# A nanobody against a Butyrivibrio PilZ domain-containing protein

The nanobody covers a patch of β-strands and adjoining loops on a PilZ domain-containing protein from an unclassified Butyrivibrio. This surface mixes aliphatic and aromatic side chains with polar and acidic ones.

Target sequence: MNITALAQGTELTVSTLIDNMPVNIKTKAISVMDDSLLVGPLKYHGQPIPAATQATAIAKMPSGISINFHLESVIPYENWNDTYYLLKGTEAISDADNQRKAERYVINALSKAVINHVTTTSAIIYDISIRGLSLLLGKSATAKAGDTIRLTFKPAGYTKAFEMNLTVVRNFKIGTYDAVGCKMRGIDSQLMTYILSVKKQKDEIKRAQSLSMVTVHDESAQDESNAVVQ

Starting nanobody: DVQLVESGGGLVQPGGSLRLSCAASGFTFSKADLGWFRQAPGKEREFIGSIMASGNITFYAVSEKGRFTISRDNSKNTLYLQMNSLRPEDTAVYYCAAQLRPTPTDYTDYWGQGTLVTVSS

The two are predicted to dock like this:
Amino acid sequence: MNITALAQGTELTVSTLIDNMPVNIKTKAISVMDDSLLVGPLKYHGQPIPAATQATAIAKMPSGISINFHLESVIPYENWNDTYYLLKGTEAISDADNQRKAERYVINALSKAVINHVTTTSAIIYDISIRGLSLLLGKSATAKAGDTIRLTFKPAGYTKAFEMNLTVVRNFKIGTYDAVGCKMRGIDSQLMTYILSVKKQKDEIKRAQSLSMVTVHDESAQDESNAVVQ
Amino acid sequence: DVQLVESGGGLVQPGGSLRLSCAASGFTFSKADLGWFRQAPGKEREFIGSIMASGNITFYAVSEKGRFTISRDNSKNTLYLQMNSLRPEDTAVYYCAAQLRPTPTDYTDYWGQGTLVTVSS
Repeated sequence: MNITALAQGTELTVSTLIDNMPVNIKTKAISVMDDSLLVGPLKYHGQPIPAATQATAIAKMPSGISINFHLESVIPYENWNDTYYLLKGTEAISDADNQRKAERYVINALSKAVINHVTTTSAIIYDISIRGLSLLLGKSATAKAGDTIRLTFKPAGYTKAFEMNLTVVRNFKIGTYDAVGCKMRGIDSQLMTYILSVKKQKDEIKRAQSLSMVTVHDESAQDESNAVVQ
Repeated sequence: DVQLVESGGGLVQPGGSLRLSCAASGFTFSKADLGWFRQAPGKEREFIGSIMASGNITFYAVSEKGRFTISRDNSKNTLYLQMNSLRPEDTAVYYCAAQLRPTPTDYTDYWGQGTLVTVSS
């Protein structure tokens, strides 16, 4: 499905990197212009966002179903009233082409990291997915976007360690700890099996907890939106 | 040579209606985004609304809440502003404008000379 198939008024959340920070910005579909979808303003800290060549969008359909898009371009379209945006992209629908976040599982696993083939440090794998993971690095080590990490860890109950080749894609914080987000450069079948076993364990724990609980707690999220000009 | 010429201004009583025209020449009218602005005495120029070349998509300033309608006729190279329920505070010089875009981010603004609208008893 091309993004230009979205109806006027469709709510979208555009996700992109600004200064290497992931941001989510809500907007609405306005119209189709050639092979692009015109959407309402996209602002971060009150300022129009820069053009991007890699982003994602989630469209919330009237049915309540969400559709994920890979955006190959996000281009400002300045008008006298405001800055609107042209989006070009397609639906992310296959596992091979999937731009959706893979589900992440918090594991807090001790590991060894070799950064850029030079610096060896302890690291904690905070969470893991089939596409990537988050690391907490030891105090004496730093890494930046584009750095490579050879990561080794041995899960409890295993006799052999896993080795992963990672590329750092961002820096961020988990609580007060400095963290790096990493993308996997491929995944072998044994590591895939491990990650799926973590998913299965997590799903079984949730199911057991759900069967023993009778209380539901509901929390509402805040909503921020710009005015739409007719 | 780009030219935008507004017409149809004049004196009108409160509650009345007026239709402004903007005749365009010197560019491909159908490929331009078009807009209306006004400037009241002692005030800054104010955006009223615009109509895009593609899809006839219109944007209006929030303050105009359905009193004004922008339209274009590409066969006559003419932009229109229909103004209804006019008030004394609508008294201003009204300007049409055009944006020509070789690319979405590379554009040039062109302005007309303006036409005076006076709303008074």

Numbering runs sequentially along each chain, without an antibody scheme. At the start, the binder's CDR2 lies over target I30, S31, M33, L38 and Y84, while all three CDRs and part of the framework meet the target stretch from P76 to N81. All structures and binding effects here come from computation rather than experiment. Each variant is compared with its parent, the best design up to that point.

## 1. A97Y

A97Y is predicted to be strongly deleterious. The parent's alanine, at the base of CDR3, rests against target W80, whereas the tyrosine variant cannot be placed reliably on the target. Binder F37, F47 and Q99 also surround this tryptophan, so there is probably no room for another ring.

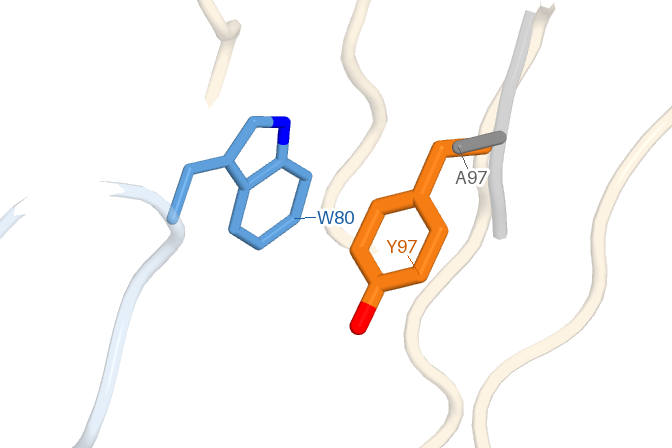
A97Y beside target W80, with the old side chain in gray, the new one in orange and the target in blue. Throughout, dashed lines are the polar contacts of just the one model drawn; the text follows the consensus of the predictions, so the two can differ.

## 2. D33I

With D33I in CDR1, predicted binding is reduced. The aspartate forms a hydrogen bond to target Y77, which an isoleucine side chain cannot do. Losing it is a plausible cause, although the variant's binding mode is uncertain.

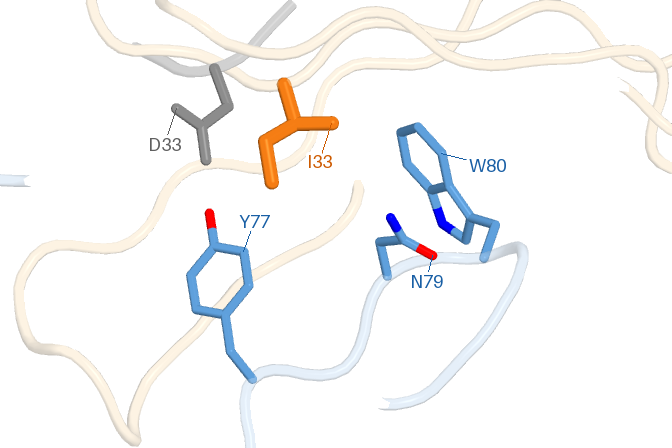
D33I with target Y77, N79 and W80.

## 3. R101V

The CDR3 variant R101V scores far below the parent. Arginine lies against target Y77 and hydrogen-bonds both to that residue and to the backbone of target E78. Valine has neither the reach nor the donor groups for this, and no convincing complex emerges.

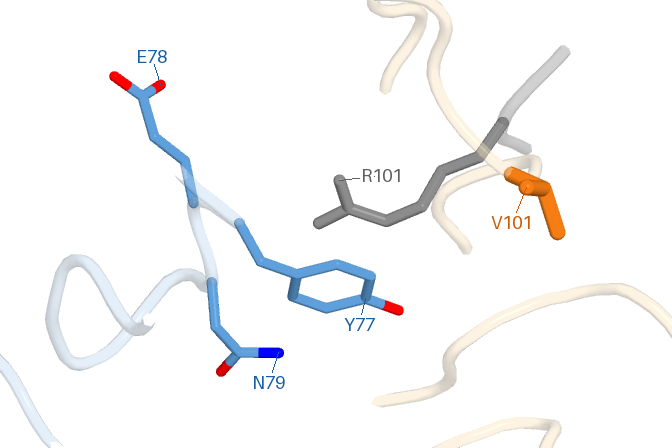
R101V, laid onto the parent's pose, with target Y77, E78 and N79.

## 4. R101N

R101N is much less likely to bind, by the model. The arginine's contacts with target Y77 and E78 again give way to an uncertain pose. Since asparagine can donate hydrogen bonds, polarity alone seems insufficient, and the position probably needs arginine's length, its charge or both.

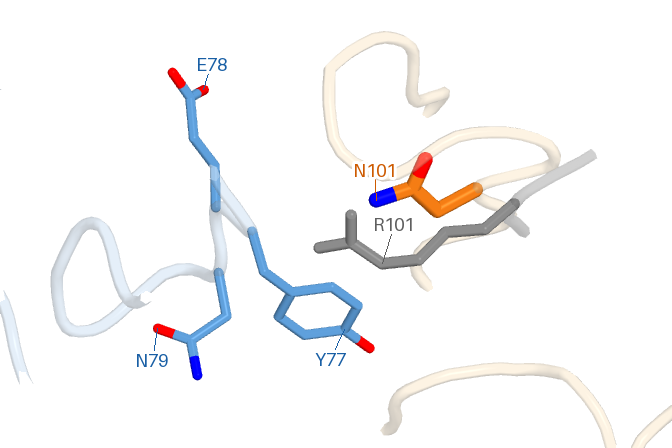
R101N with target Y77, E78 and N79.

## 5. Y107P

Y107P leaves predicted binding essentially unchanged, and the parent is retained. The CDR3 tyrosine leans on target E78 and hydrogen-bonds to it, while proline only grazes it. Elsewhere, binder D33 gains packing against target Y77 and binder S54 a hydrogen bond to target S31. Either these offset the loss or the tyrosine contributes little.

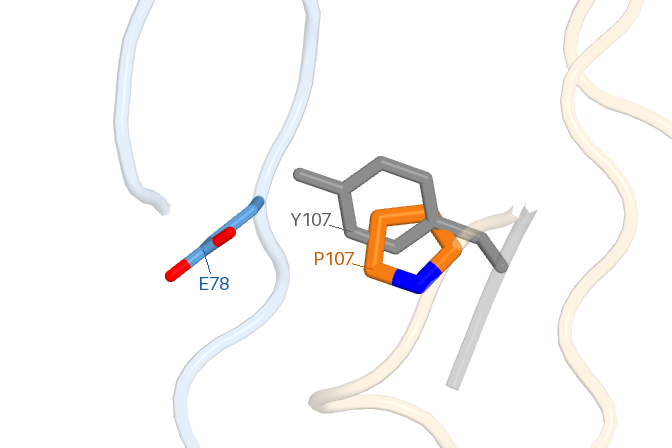
Y107P beside target E78.

## 6. T105S

T105S, also in CDR3, is predicted to be neutral and is not kept. Threonine sits against target P76, whereas serine, a methyl group smaller, just brushes I75 and P76. The binder shifts and its K65 forms a salt bridge with target E224, with no apparent net benefit.

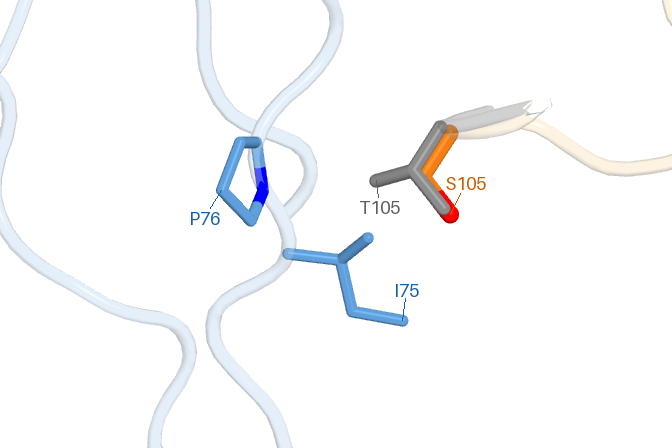
T105S near target I75 and P76, with the parent laid onto the new pose.

## 7. S54I+I57P

The CDR2 pair S54I+I57P is expected to enhance affinity, and this variant becomes the parent. Position 54 still meets target M33, now with a larger nonpolar side chain suited to methionine, and position 57 moves from target S31 to I30. As the pose adjusts, binder M52 gains packing against target N79 and Y84, and binder D33 against target Y77. A closer fit may explain the gain, but neither mutation can be credited alone.

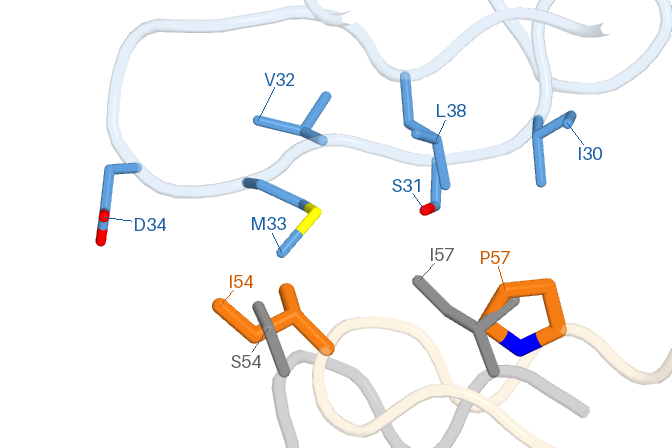
S54I+I57P with target I30, S31, V32, M33, D34 and L38.

## 8. P102R

Predicted binding is improved by P102R, which is carried forward. Neither residue at this CDR3 position touches the target consistently, and packing is lost between binder M52 and target L38 and between binder P104 and target Y77. The contacts do not explain the result. Greater loop freedom or attraction to nearby acidic target residues might contribute.

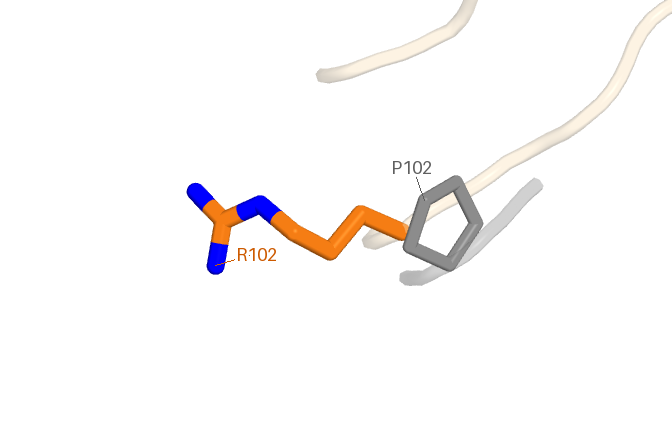
P102R, with no target residue near enough to be drawn.

## 9. Y107D

Y107D is expected to reduce affinity sharply. The tyrosine's hydrogen bond and packing with target E78 disappear, and aspartate finds no lasting partner. Proline also gave up that bond and was tolerated, albeit in an earlier parent, so repulsion between the new carboxylate and E78 is the likelier cause.

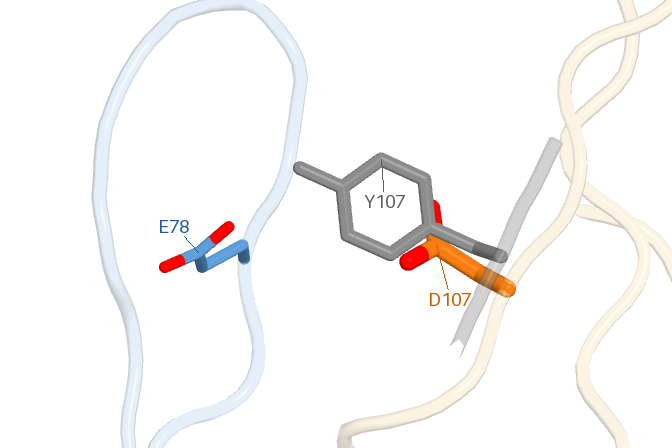
Y107D beside target E78.

## 10. D109A

D109A, near the end of CDR3, scores below the parent. Alanine still touches target W80 but loses the aspartate's hydrogen bond to it. This suggests that the tryptophan, whose ring NH is a donor, is best held by an acceptor as well as by nonpolar neighbours.

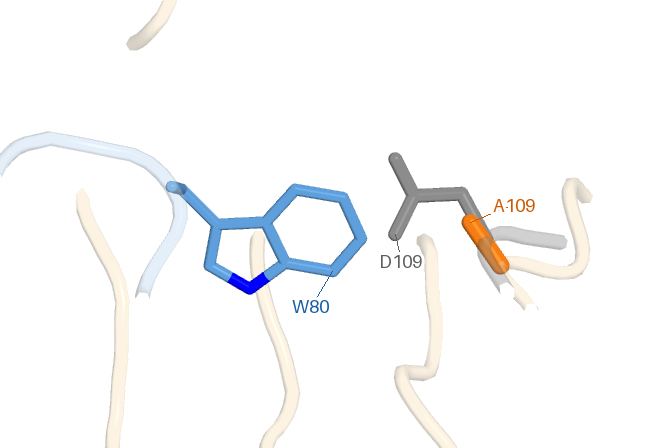
D109A beside target W80.

## 11. D33N

The D33N variant is less likely to bind, by the model. Asparagine keeps the hydrogen bond to target Y77 but not the packing. Hydrogen bonds from binder Q99 to target N79 and from binder R101 to target Y77 also vanish. Taken with D33I, this suggests that the carboxylate helps organize neighbouring polar side chains.

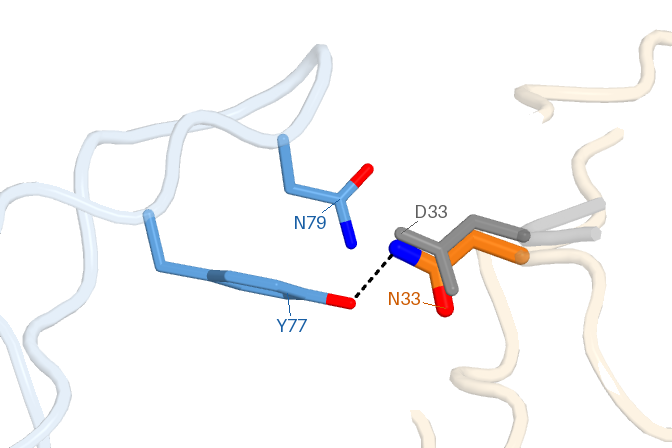
D33N with target Y77 and N79.

## 12. I54V+T105H

Together, I54V+T105H are predicted to be deleterious. In CDR2, valine keeps contact with target M33 and adds a backbone hydrogen bond to target S31. In CDR3, histidine only skims target I75 and P76, as threonine does in this parent. The contacts offer no clear explanation, and the cost cannot be assigned to either mutation.

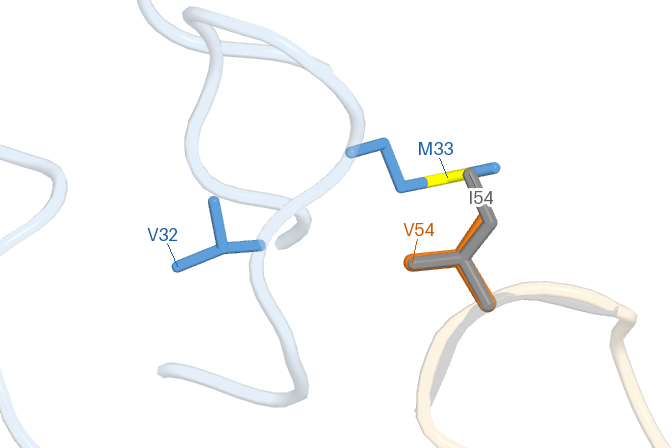
I54V near target V32 and M33, with the parent laid onto the new pose.

## 13. D33W+Y107N

With D33W+Y107N, predicted binding is greatly reduced. The parent's D33 and Y107 provide hydrogen bonds and packing to target Y77 and E78 respectively, while the variant has no dependable pose. A bulky tryptophan could disrupt the polar network around position 33, but its effect cannot be separated from that of Y107N.

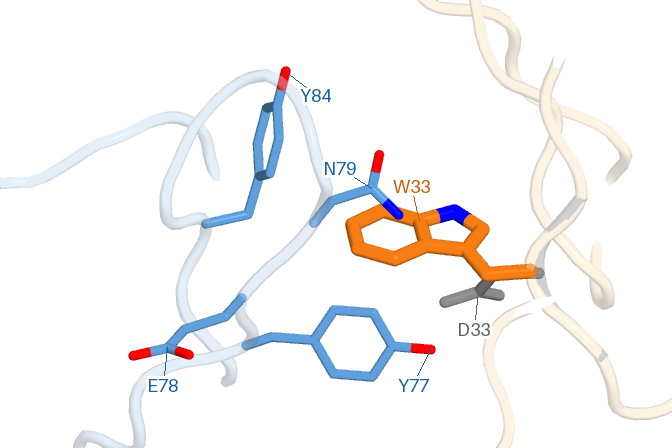
D33W, laid onto the parent's pose, with target Y77, E78, N79 and Y84.

## 14. Q99R

Q99R in CDR3 scores above the parent and is kept. Arginine stays against target W80 and exchanges glutamine's hydrogen bond to target N79 for one to the E78 backbone. Binder M52 regains contact with target L38, and binder P104 with target Y77. A long, positively charged donor plausibly suits a backbone carbonyl on this acidic stretch.

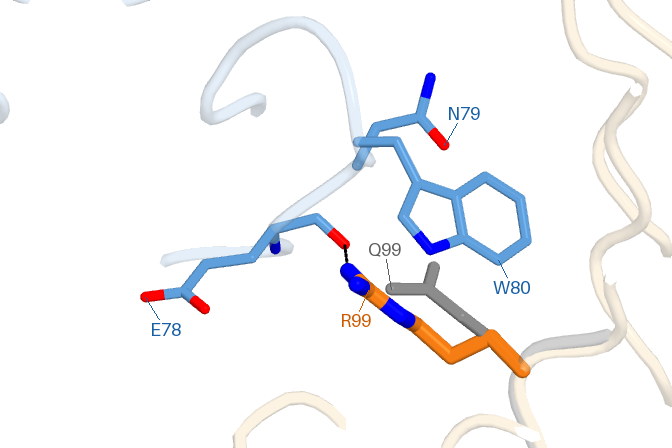
Q99R near target E78, N79 and W80, with the parent laid onto the new pose.

## What the target favors

The best design of the series carries S54I+I57P+Q99R+P102R. It scores far above the starting nanobody, and its interface is predicted with confidence.

Final nanobody: DVQLVESGGGLVQPGGSLRLSCAASGFTFSKADLGWFRQAPGKEREFIGSIMAIGNPTFYAVSEKGRFTISRDNSKNTLYLQMNSLRPEDTAVYYCAARLRRTPTDYTDYWGQGTLVTVSS

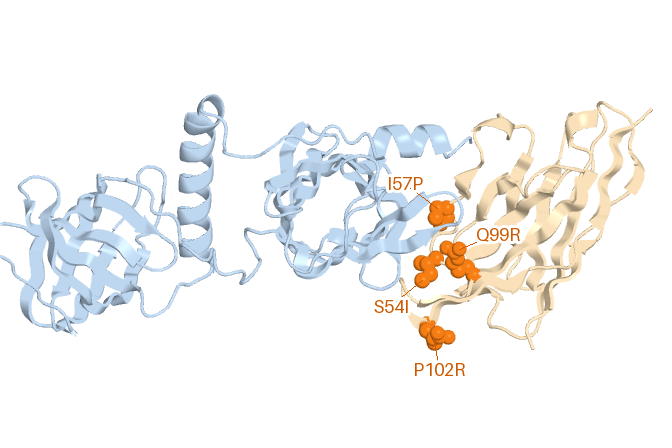
The final complex, with the target in pale blue, the binder in pale orange and side chains that differ from the start as orange spheres.

The predictions favor a binder built around target Y77 to W80. Target W80 is best enclosed by binder F37 and F47, a small residue at 97 and a hydrogen-bonding aspartate at 109. Target Y77 and the E78 backbone favor aspartate at binder position 33 and arginines at 99 and 101. Over target I30 and M33, the nonpolar binder pair I54 and P57 is preferred, and arginine at 102 is favored despite lacking a stable contact.

Binder positions 105 and 107 tolerate serine and proline respectively. The predictions argue against a bulky ring at 97, a short neutral side chain at 101, removal of the carboxylate at 33 or 109, and an acidic residue at 107 beside target E78.